# Mutating a nanobody against an AbiEii/AbiGii family toxin

The target was a nucleotidyl transferase of the AbiEii/AbiGii toxin family, from Lachnospiraceae.

Target sequence: MEDRYLSLWTYNLETLLAEKLETIMSRGTANTRMRDFYDIHILLSQKQPDETTFRAAFQATSRKRNAEGKIPDLEKILNAVKKSEAMDRSWENYKNSSYFVENLSWTQVMESVLQLAEKIV

Starting nanobody, numbered sequentially along the chain: QVQLQESGGGLVQAGGSLRLSCTASGRTSSIKGMGWFRQAPGKEREFVATVRWKLGITDYADSVKGRFTISRDNAKNTVYLQMNSLKPEDTAVYYCAARGYPGTTLSLTEIYWGQGTQVTVSS

Backbone model:
Amino acid sequence: MEDRYLSLWTYNLETLLAEKLETIMSRGTANTRMRDFYDIHILLSQKQPDETTFRAAFQATSRKRNAEGKIPDLEKILNAVKKSEAMDRSWENYKNSSYFVENLSWTQVMESVLQLAEKIV
Amino acid sequence: QVQLQESGGGLVQAGGSLRLSCTASGRTSSIKGMGWFRQAPGKEREFVATVRWKLGITDYADSVKGRFTISRDNAKNTVYLQMNSLKPEDTAVYYCAARGYPGTTLSLTEIYWGQGTQVTVSS
């Protein structure tokens, strides 16, 4: 019952953001986890991560998930995701099915993702 | 303080090409993106192209896609706009713009503007 709250207390902002960004990097344009894009936007609007800690967390997450090899391609991956009409449509569907995600465009949520990714490079 | 210096404007016939340059000086470490806007007489300033400084991701106005190419040289703090297949409607003052964050935030940024360079495309 309380495992969810214990998980939230043991994760810091930087680790949470690192895991979500790694998932976006690894899944690319095949990604169906629109909640991760929303979560990055909301979390960054509430608090900015420490860049050194975040960079270390992203590196550690990527190593644990065998995704370190994709890091040099992050720019290409995110550009493809940003410009994908299929991803834009998936976001619109997610937005329309979620009462709390009003007036947040794909362009706006991707700006948050890109600003987070710029902390890595 | 960031200062922007444009160059490369001029007069060219329709179908021709021009290459604009913009070099940033001052506190350039705060720059997160650079781009170009333009303003024709009697019209509002409009977006042309932008490039993110670290990621290199570009965006273009629909009216210039396929004809204009933005690029950057981080070592020289310079952004370029290669303008091909120019049309009379491209005639405008072209302004270099730099976007900087006053920290590591996703909030509103400061925008720095150049003085502008005239591009005139004759038929």

All structures and outcomes described here were computed with a structural model and remain unverified by measurement.

## Arg52 to Lys, Asp59 to Glu, Tyr101 to Phe

Given Arg52 to Lys, Asp59 to Glu and Tyr101 to Phe in the binder, the model expected diminished binding relative to the starting design. In CDR2, Arg52 had formed salt bridges with target Glu111 and Glu118, and Asp59 with target Lys82. In CDR3, Tyr101 had rested against target Gln115. The mutant could not be placed reliably, which suggested that preserving charge and aromatic character was not enough.

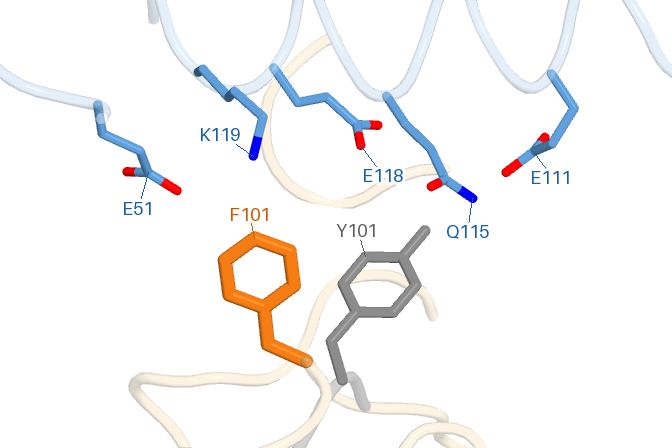
Tyr101 to Phe overlaid on the earlier pose, with the old side chain gray, the new one orange, and target residues including Gln115 blue. The close-ups each come from a single predicted structure, whose polar contacts are dashed; some don't hold up in repeat predictions, and the text doesn't count them.

## Ile57 to Thr, Thr105 to Phe, Leu106 to Tyr

The predicted effect of these three mutations on binding was detrimental. Binder Ile57 had lain against target Asn79, and binder Leu106 against target Ser112 and Gln115, while Thr105 had no lasting partner. No dependable complex emerged. Lost nonpolar surface in CDR2 or added aromatic bulk in CDR3 could have been responsible.

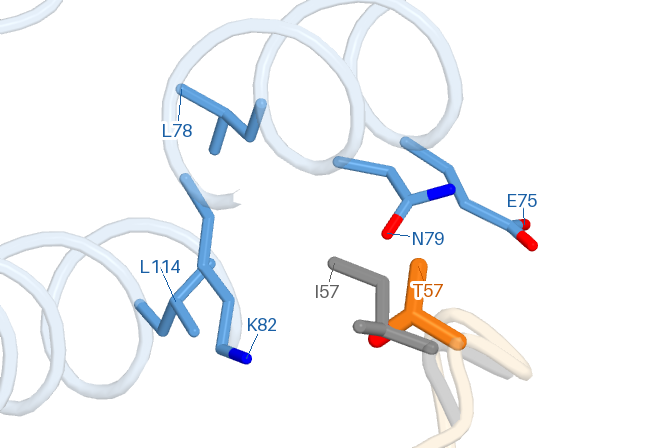
Ile57 to Thr overlaid on the earlier pose, near target Leu78, Asn79 and Lys82.

## Leu55 to Val, Leu106 to Asn

The mutant carrying Leu55 to Val and Leu106 to Asn was predicted to bind more weakly than the running best. Binder Leu55 had nestled among target Glu75, Leu114, Glu118 and Val121. Valine is shorter than leucine and asparagine more polar, so both may have eroded packing, although the new arrangement was uncertain.

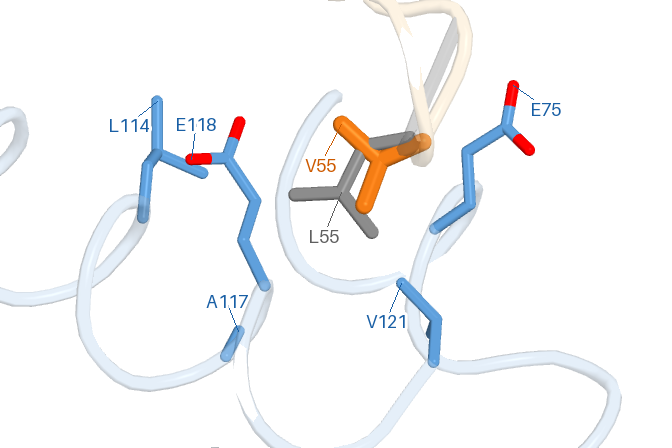
Leu55 to Val overlaid on the earlier pose, near target Leu114 and Val121.

## Arg52 to Val, Leu55 to Tyr, Thr104 to Leu

With these mutations, the model expected reduced binding and found no convincing orientation. Valine could not reproduce the salt bridges of binder Arg52, and tyrosine may have fitted poorly in place of Leu55. Binder Thr104 had only grazed target Gln48 and had little contact to lose.

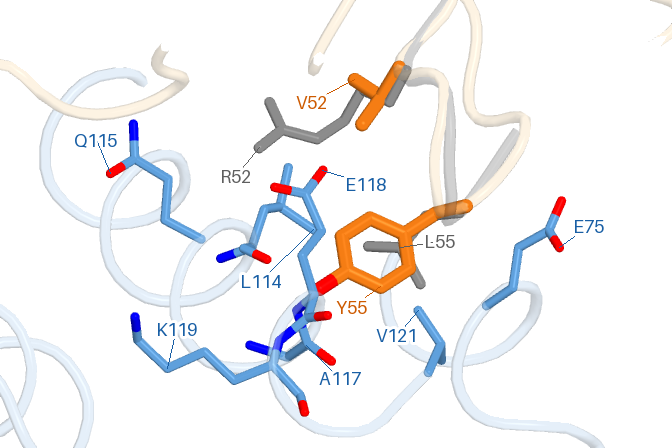
Leu55 to Tyr and Arg52 to Val overlaid on the earlier pose, near target Leu114 and Glu118.

## Arg52 to His, Thr105 to Leu

The computed effect of Arg52 to His and Thr105 to Leu on binding was unfavorable. Histidine, shorter than arginine and mostly neutral, was unlikely to keep the salt bridges to target Glu111 and Glu118. Binder Thr105 had made no regular contact, but without a reliable pose neither mutation could be singled out.

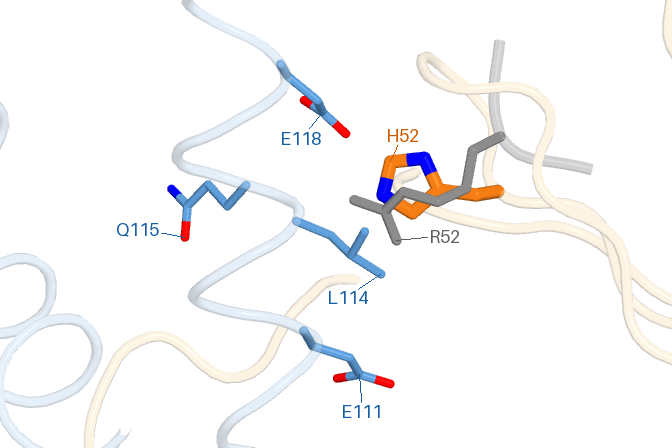
Arg52 to His beside target Glu111, Leu114, Gln115 and Glu118.

## Pro102 to Ser, Glu110 to Asp

Given Pro102 to Ser and Glu110 to Asp, the model expected improved binding, and this mutant replaced the starting design as the running best. Neither CDR3 position touched the target consistently before or after, so their contacts did not explain the gain. Elsewhere, binder Ile57 began to pack against target Leu114. Replacing proline frees the backbone, which may have helped indirectly.

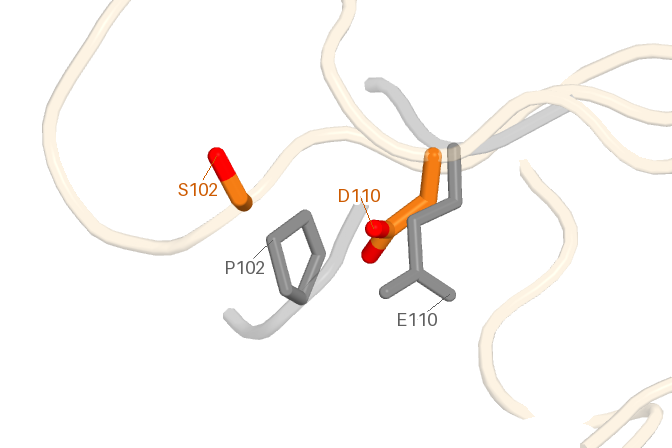
Pro102 to Ser and Glu110 to Asp, with no target residue near enough to draw.

## Arg52 to Trp, Tyr101 to Thr, Thr104 to Ser

The predicted effect of these mutations on binding was favorable, and all three were carried forward. The binder shifted, and Trp52 lay across target Glu111, Leu114, Gln115 and Glu118 without the former salt bridges. Glutamate and glutamine have nonpolar stems, which a broad ring can cover along with a neighboring leucine.

Binder positions 101 and 104 had lacked stable contacts in the previous running best. Thr101 now made a backbone hydrogen bond with target Gln115, and Ser104 a hydrogen bond with target Glu111. Binder Lys32 gained a salt bridge to target Glu51 and Trp53 a backbone hydrogen bond to target Glu118, although Lys54 approached the like charge of target Arg55. No single mutation could take the credit.

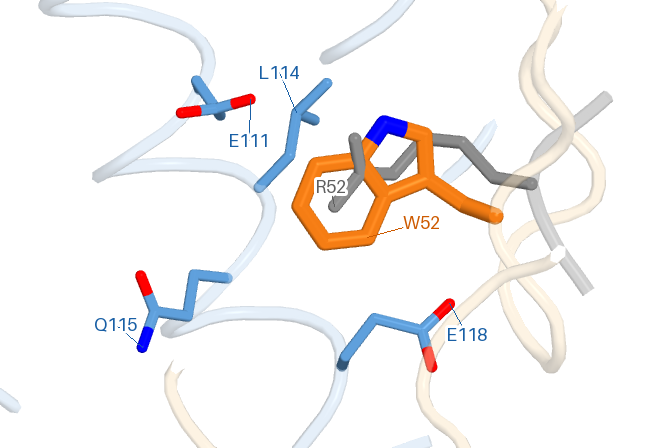
Arg52 to Trp beside target Glu111, Leu114, Gln115 and Glu118.

## Gly100 to Glu, Thr105 to Arg

For the Gly100 to Glu and Thr105 to Arg mutant, modelled binding was weaker than that of the running best. Binder Thr105 had held target Glu111 through backbone and side-chain hydrogen bonds, whereas Arg105 merely brushed it despite the complementary charge. Glu100 found no partner. New bonds from binder Thr58 and Ser102 apparently did not offset this loss and that of the Lys32 and Trp53 interactions.

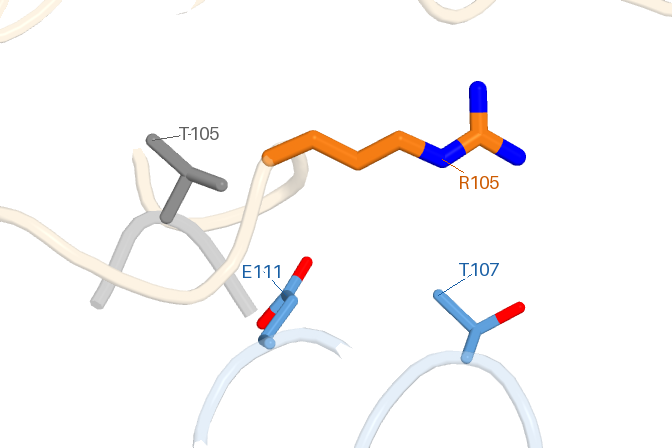
Thr105 to Arg beside target Thr107 and Glu111.

## Thr58 to Gly, Gly103 to Arg

Given Thr58 to Gly and Gly103 to Arg, the model expected diminished binding. Binder Gly58 made a backbone hydrogen bond with target Lys82, which threonine had only skimmed, but Arg103 engaged nothing consistently. The cost seemed to lie elsewhere: binder Lys32, Thr101 and Leu106 lost their respective contacts with target Glu51, Gln115 and Thr107.

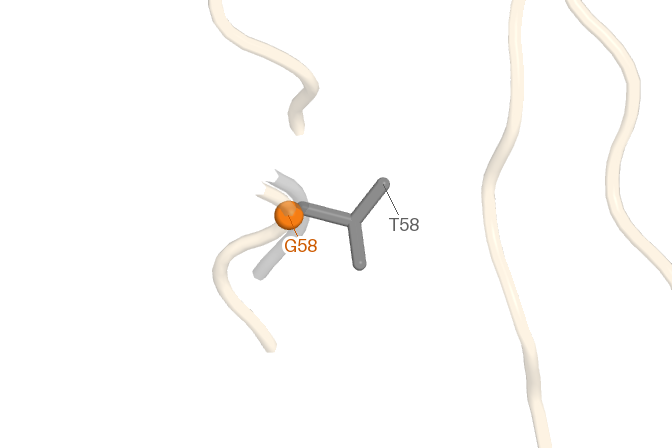
Thr58 to Gly, with no target residue near enough to draw.

## Leu55 to Ile, Asp59 to Phe, Ser102 to Asp

The computed effect of this combination on binding was strongly detrimental, and no trustworthy pose remained. Binder Leu55 had fitted against target Glu75, Leu114, Ala117, Glu118 and Val121, where isoleucine's earlier branching may have been awkward. Phe59 could not form the salt bridge to target Lys82, and Asp102 added negative charge near an acidic helix.

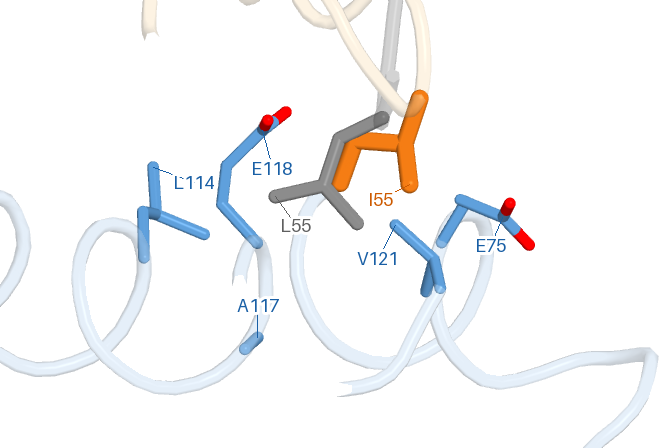
Leu55 to Ile overlaid on the earlier pose, near target Leu114, Ala117 and Val121.

## Trp53 to Asn, Lys54 to Asp, Leu55 to Arg

This triple CDR2 mutant was predicted to bind far more weakly than the running best. Each original residue had made a backbone hydrogen bond with target Glu118, and binder Lys54 and Leu55 had also covered target Val121. The new contacts were unresolved, but an aspartate near glutamate and an arginine on a partly nonpolar patch were both plausible penalties.

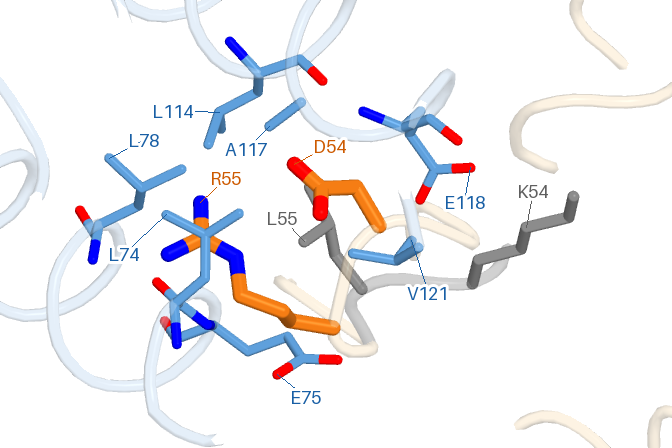
Leu55 to Arg and Lys54 to Asp overlaid on the earlier pose, near target Glu118 and Val121.

## Trp52 to Phe, Thr101 to Ile

With Trp52 to Phe and Thr101 to Ile, the model expected poorer binding. Binder Phe52 reached the same target residues as tryptophan, though with a smaller ring. Ile101 lost the backbone hydrogen bond to target Gln115 and scarcely reached target Gln48. Because binder Gly103 picked up a bond to that same Gln115, the contacts left the decline largely unexplained.

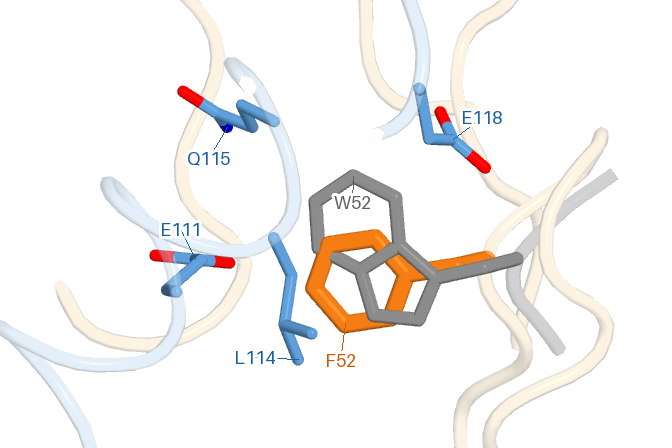
Trp52 to Phe beside target Glu111, Leu114, Gln115 and Glu118.

## Leu55 to Val, Ser104 to Thr, Leu106 to Ile

The predicted effect of these mutations on binding was severely unfavorable. The packing of binder Leu55, the Ser104 hydrogen bond to target Glu111, and the contacts of Leu106 with target Thr107, Gln108 and Glu111 gave way to an uncertain placement. All three replacements branch at the beta carbon, which may have restricted the loops.

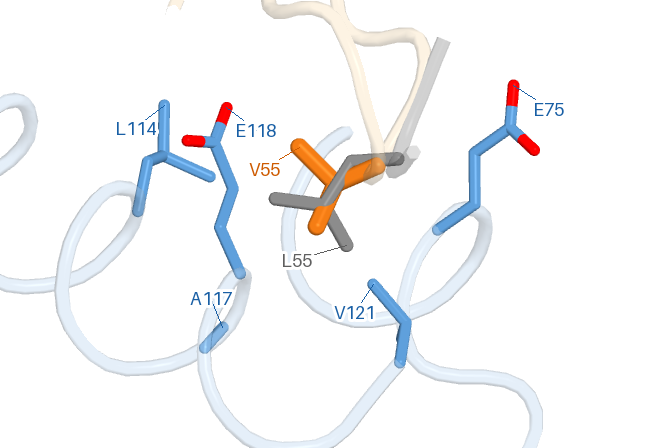
Leu55 to Val beside target Leu114, Ala117 and Val121.

## Leu55 to Trp, Asp59 to Gln, Thr105 to Asn

This mutant's modelled binding was much weaker than that of the running best, and its orientation was ill defined. Tryptophan may not have matched the space that binder Leu55 had filled. Gln59 lacked the charge to pair with target Lys82, and Asn105 altered a side chain that had bonded to target Glu111.

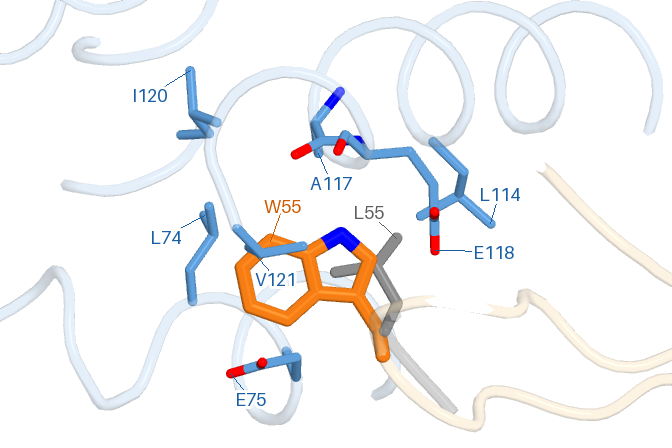
Leu55 to Trp overlaid on the earlier pose, near target Leu74, Ala117 and Val121.

## Leu55 to Ile, Ser102 to Gly, Leu106 to Gln

Given these three mutations, the model expected greatly diminished binding and could not position the binder with confidence. Binder Ser102 had made only glancing contacts, but both leucines had packed against the target. Altered shape at 55, added polarity at 106 or a looser backbone at 102 could each have contributed.

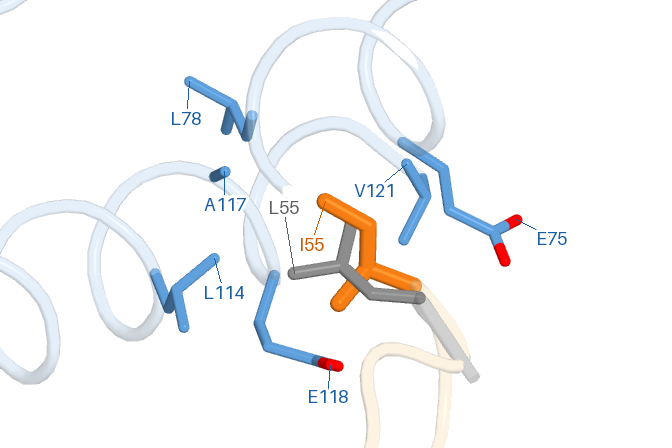
Leu55 to Ile beside target Leu78, Leu114 and Val121.

## Arg99 to Ser, Gly100 to Glu, Gly103 to Arg

The computed effect of these CDR3 mutations on binding was favorable, and the mutant became the running best. Where glycine had made no lasting contact, binder Arg103 lay along target Gln115 and Glu118 and formed a salt bridge with the latter. The pose shifted: binder Gly56 and Thr58 gained backbone hydrogen bonds to target Asn79, and Thr58 also bonded to target Lys83. Binder Lys32 and Trp53 lost their interactions, while Lys54 moved clear of target Arg55.

Binder positions 99 and 100 still had no regular partners. Gly100 to Glu and Gly103 to Arg had each appeared in a discarded mutant, so context apparently mattered. Removing Arg99 may have let the loop present Arg103 differently, but no mutant isolated that effect.

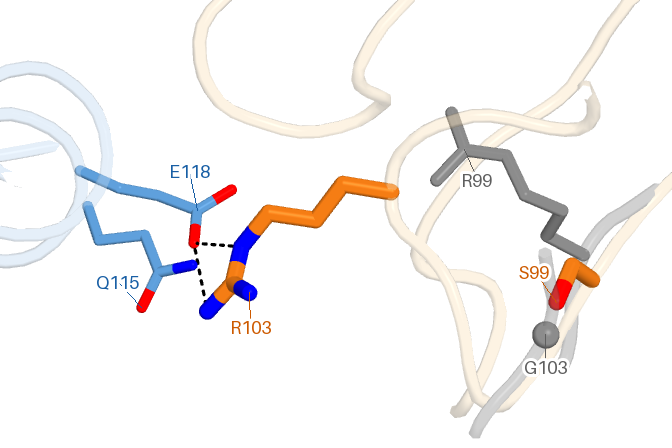
Gly103 to Arg and Arg99 to Ser with target Gln115 and Glu118, the old binder overlaid on the new pose.

## Leu55 to His, Gly56 to Arg, Arg103 to Gln

For this mutant, predicted binding was far weaker than that of the running best, with no credible complex. Glutamine could not keep the salt bridge to target Glu118, and histidine brought a polar ring to the position facing target Leu114. Binder Gly56, whose backbone had bonded to target Asn79, acquired a long side chain that may not have fitted.

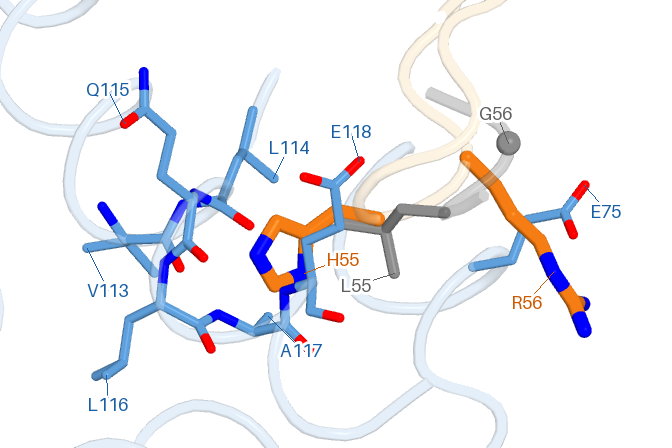
Leu55 to His and Gly56 to Arg overlaid on the earlier pose, near target Glu75 and Leu114.

## Leu55 to His, Gly56 to Asn

Given Leu55 to His and Gly56 to Asn, the model expected sharply reduced binding. The pose was unreliable even with binder Arg103 retained, so the CDR2 changes were sufficient for the decline. They probably disturbed the packing against target Leu114 and Glu118, the backbone bond to target Asn79, or both.

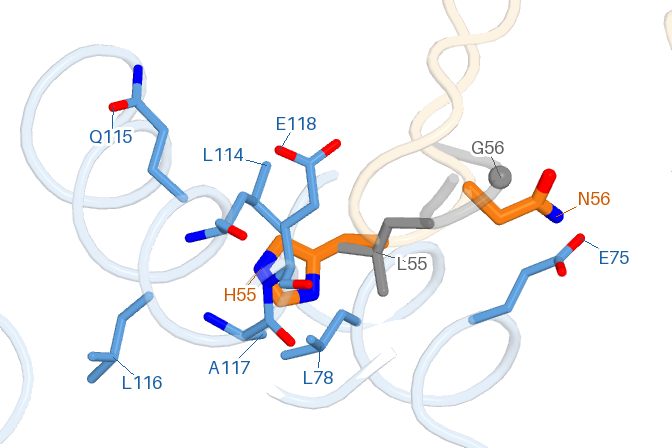
Leu55 to His and Gly56 to Asn overlaid on the earlier pose, near target Leu78, Leu114 and Glu118.

## The final design and what the target favors

The best design overall combined Arg52 to Trp, Arg99 to Ser, Gly100 to Glu, Tyr101 to Thr, Pro102 to Ser, Gly103 to Arg, Thr104 to Ser and Glu110 to Asp. It was predicted to bind far better than the starting nanobody, with a confidently modelled interface.

Final sequence: QVQLQESGGGLVQAGGSLRLSCTASGRTSSIKGMGWFRQAPGKEREFVATVWWKLGITDYADSVKGRFTISRDNAKNTVYLQMNSLKPEDTAVYYCAASETSRSTLSLTDIYWGQGTQVTVSS

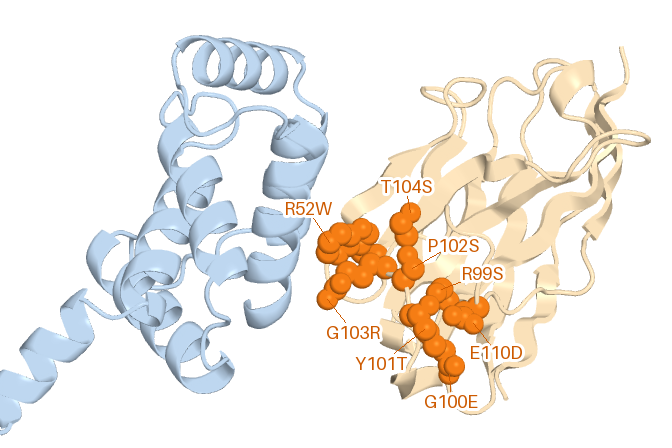
The final complex, with the target pale blue, the binder pale orange and the mutated side chains as orange spheres.

The predictions favored an interface carried mainly by CDR2, on the helical target surface spanning Glu75 to Lys83 and Glu111 to Glu118. At its center, a broad aromatic ring at binder position 52, leucine at 55 and isoleucine at 57 covered target Leu114, while binder Lys54 lay against target Glu118 and Val121. Small residues, Gly56 and Thr58, supplied hydrogen bonds to target Asn79. Complementary charges surrounded this core: binder Asp59 with target Lys82, framework Arg72 with target Glu75, and CDR3 Arg103 with target Glu118.

The predictions most consistently disfavored replacing binder Leu55. Every mutant with valine, isoleucine, tyrosine, tryptophan, histidine or arginine there lost its defined pose, although each carried other mutations too. Mutants altering Gly56 or Asp59 fared poorly under the same caveat. The modelled gains came from keeping those residues while changing CDR3, in one case together with tryptophan at position 52.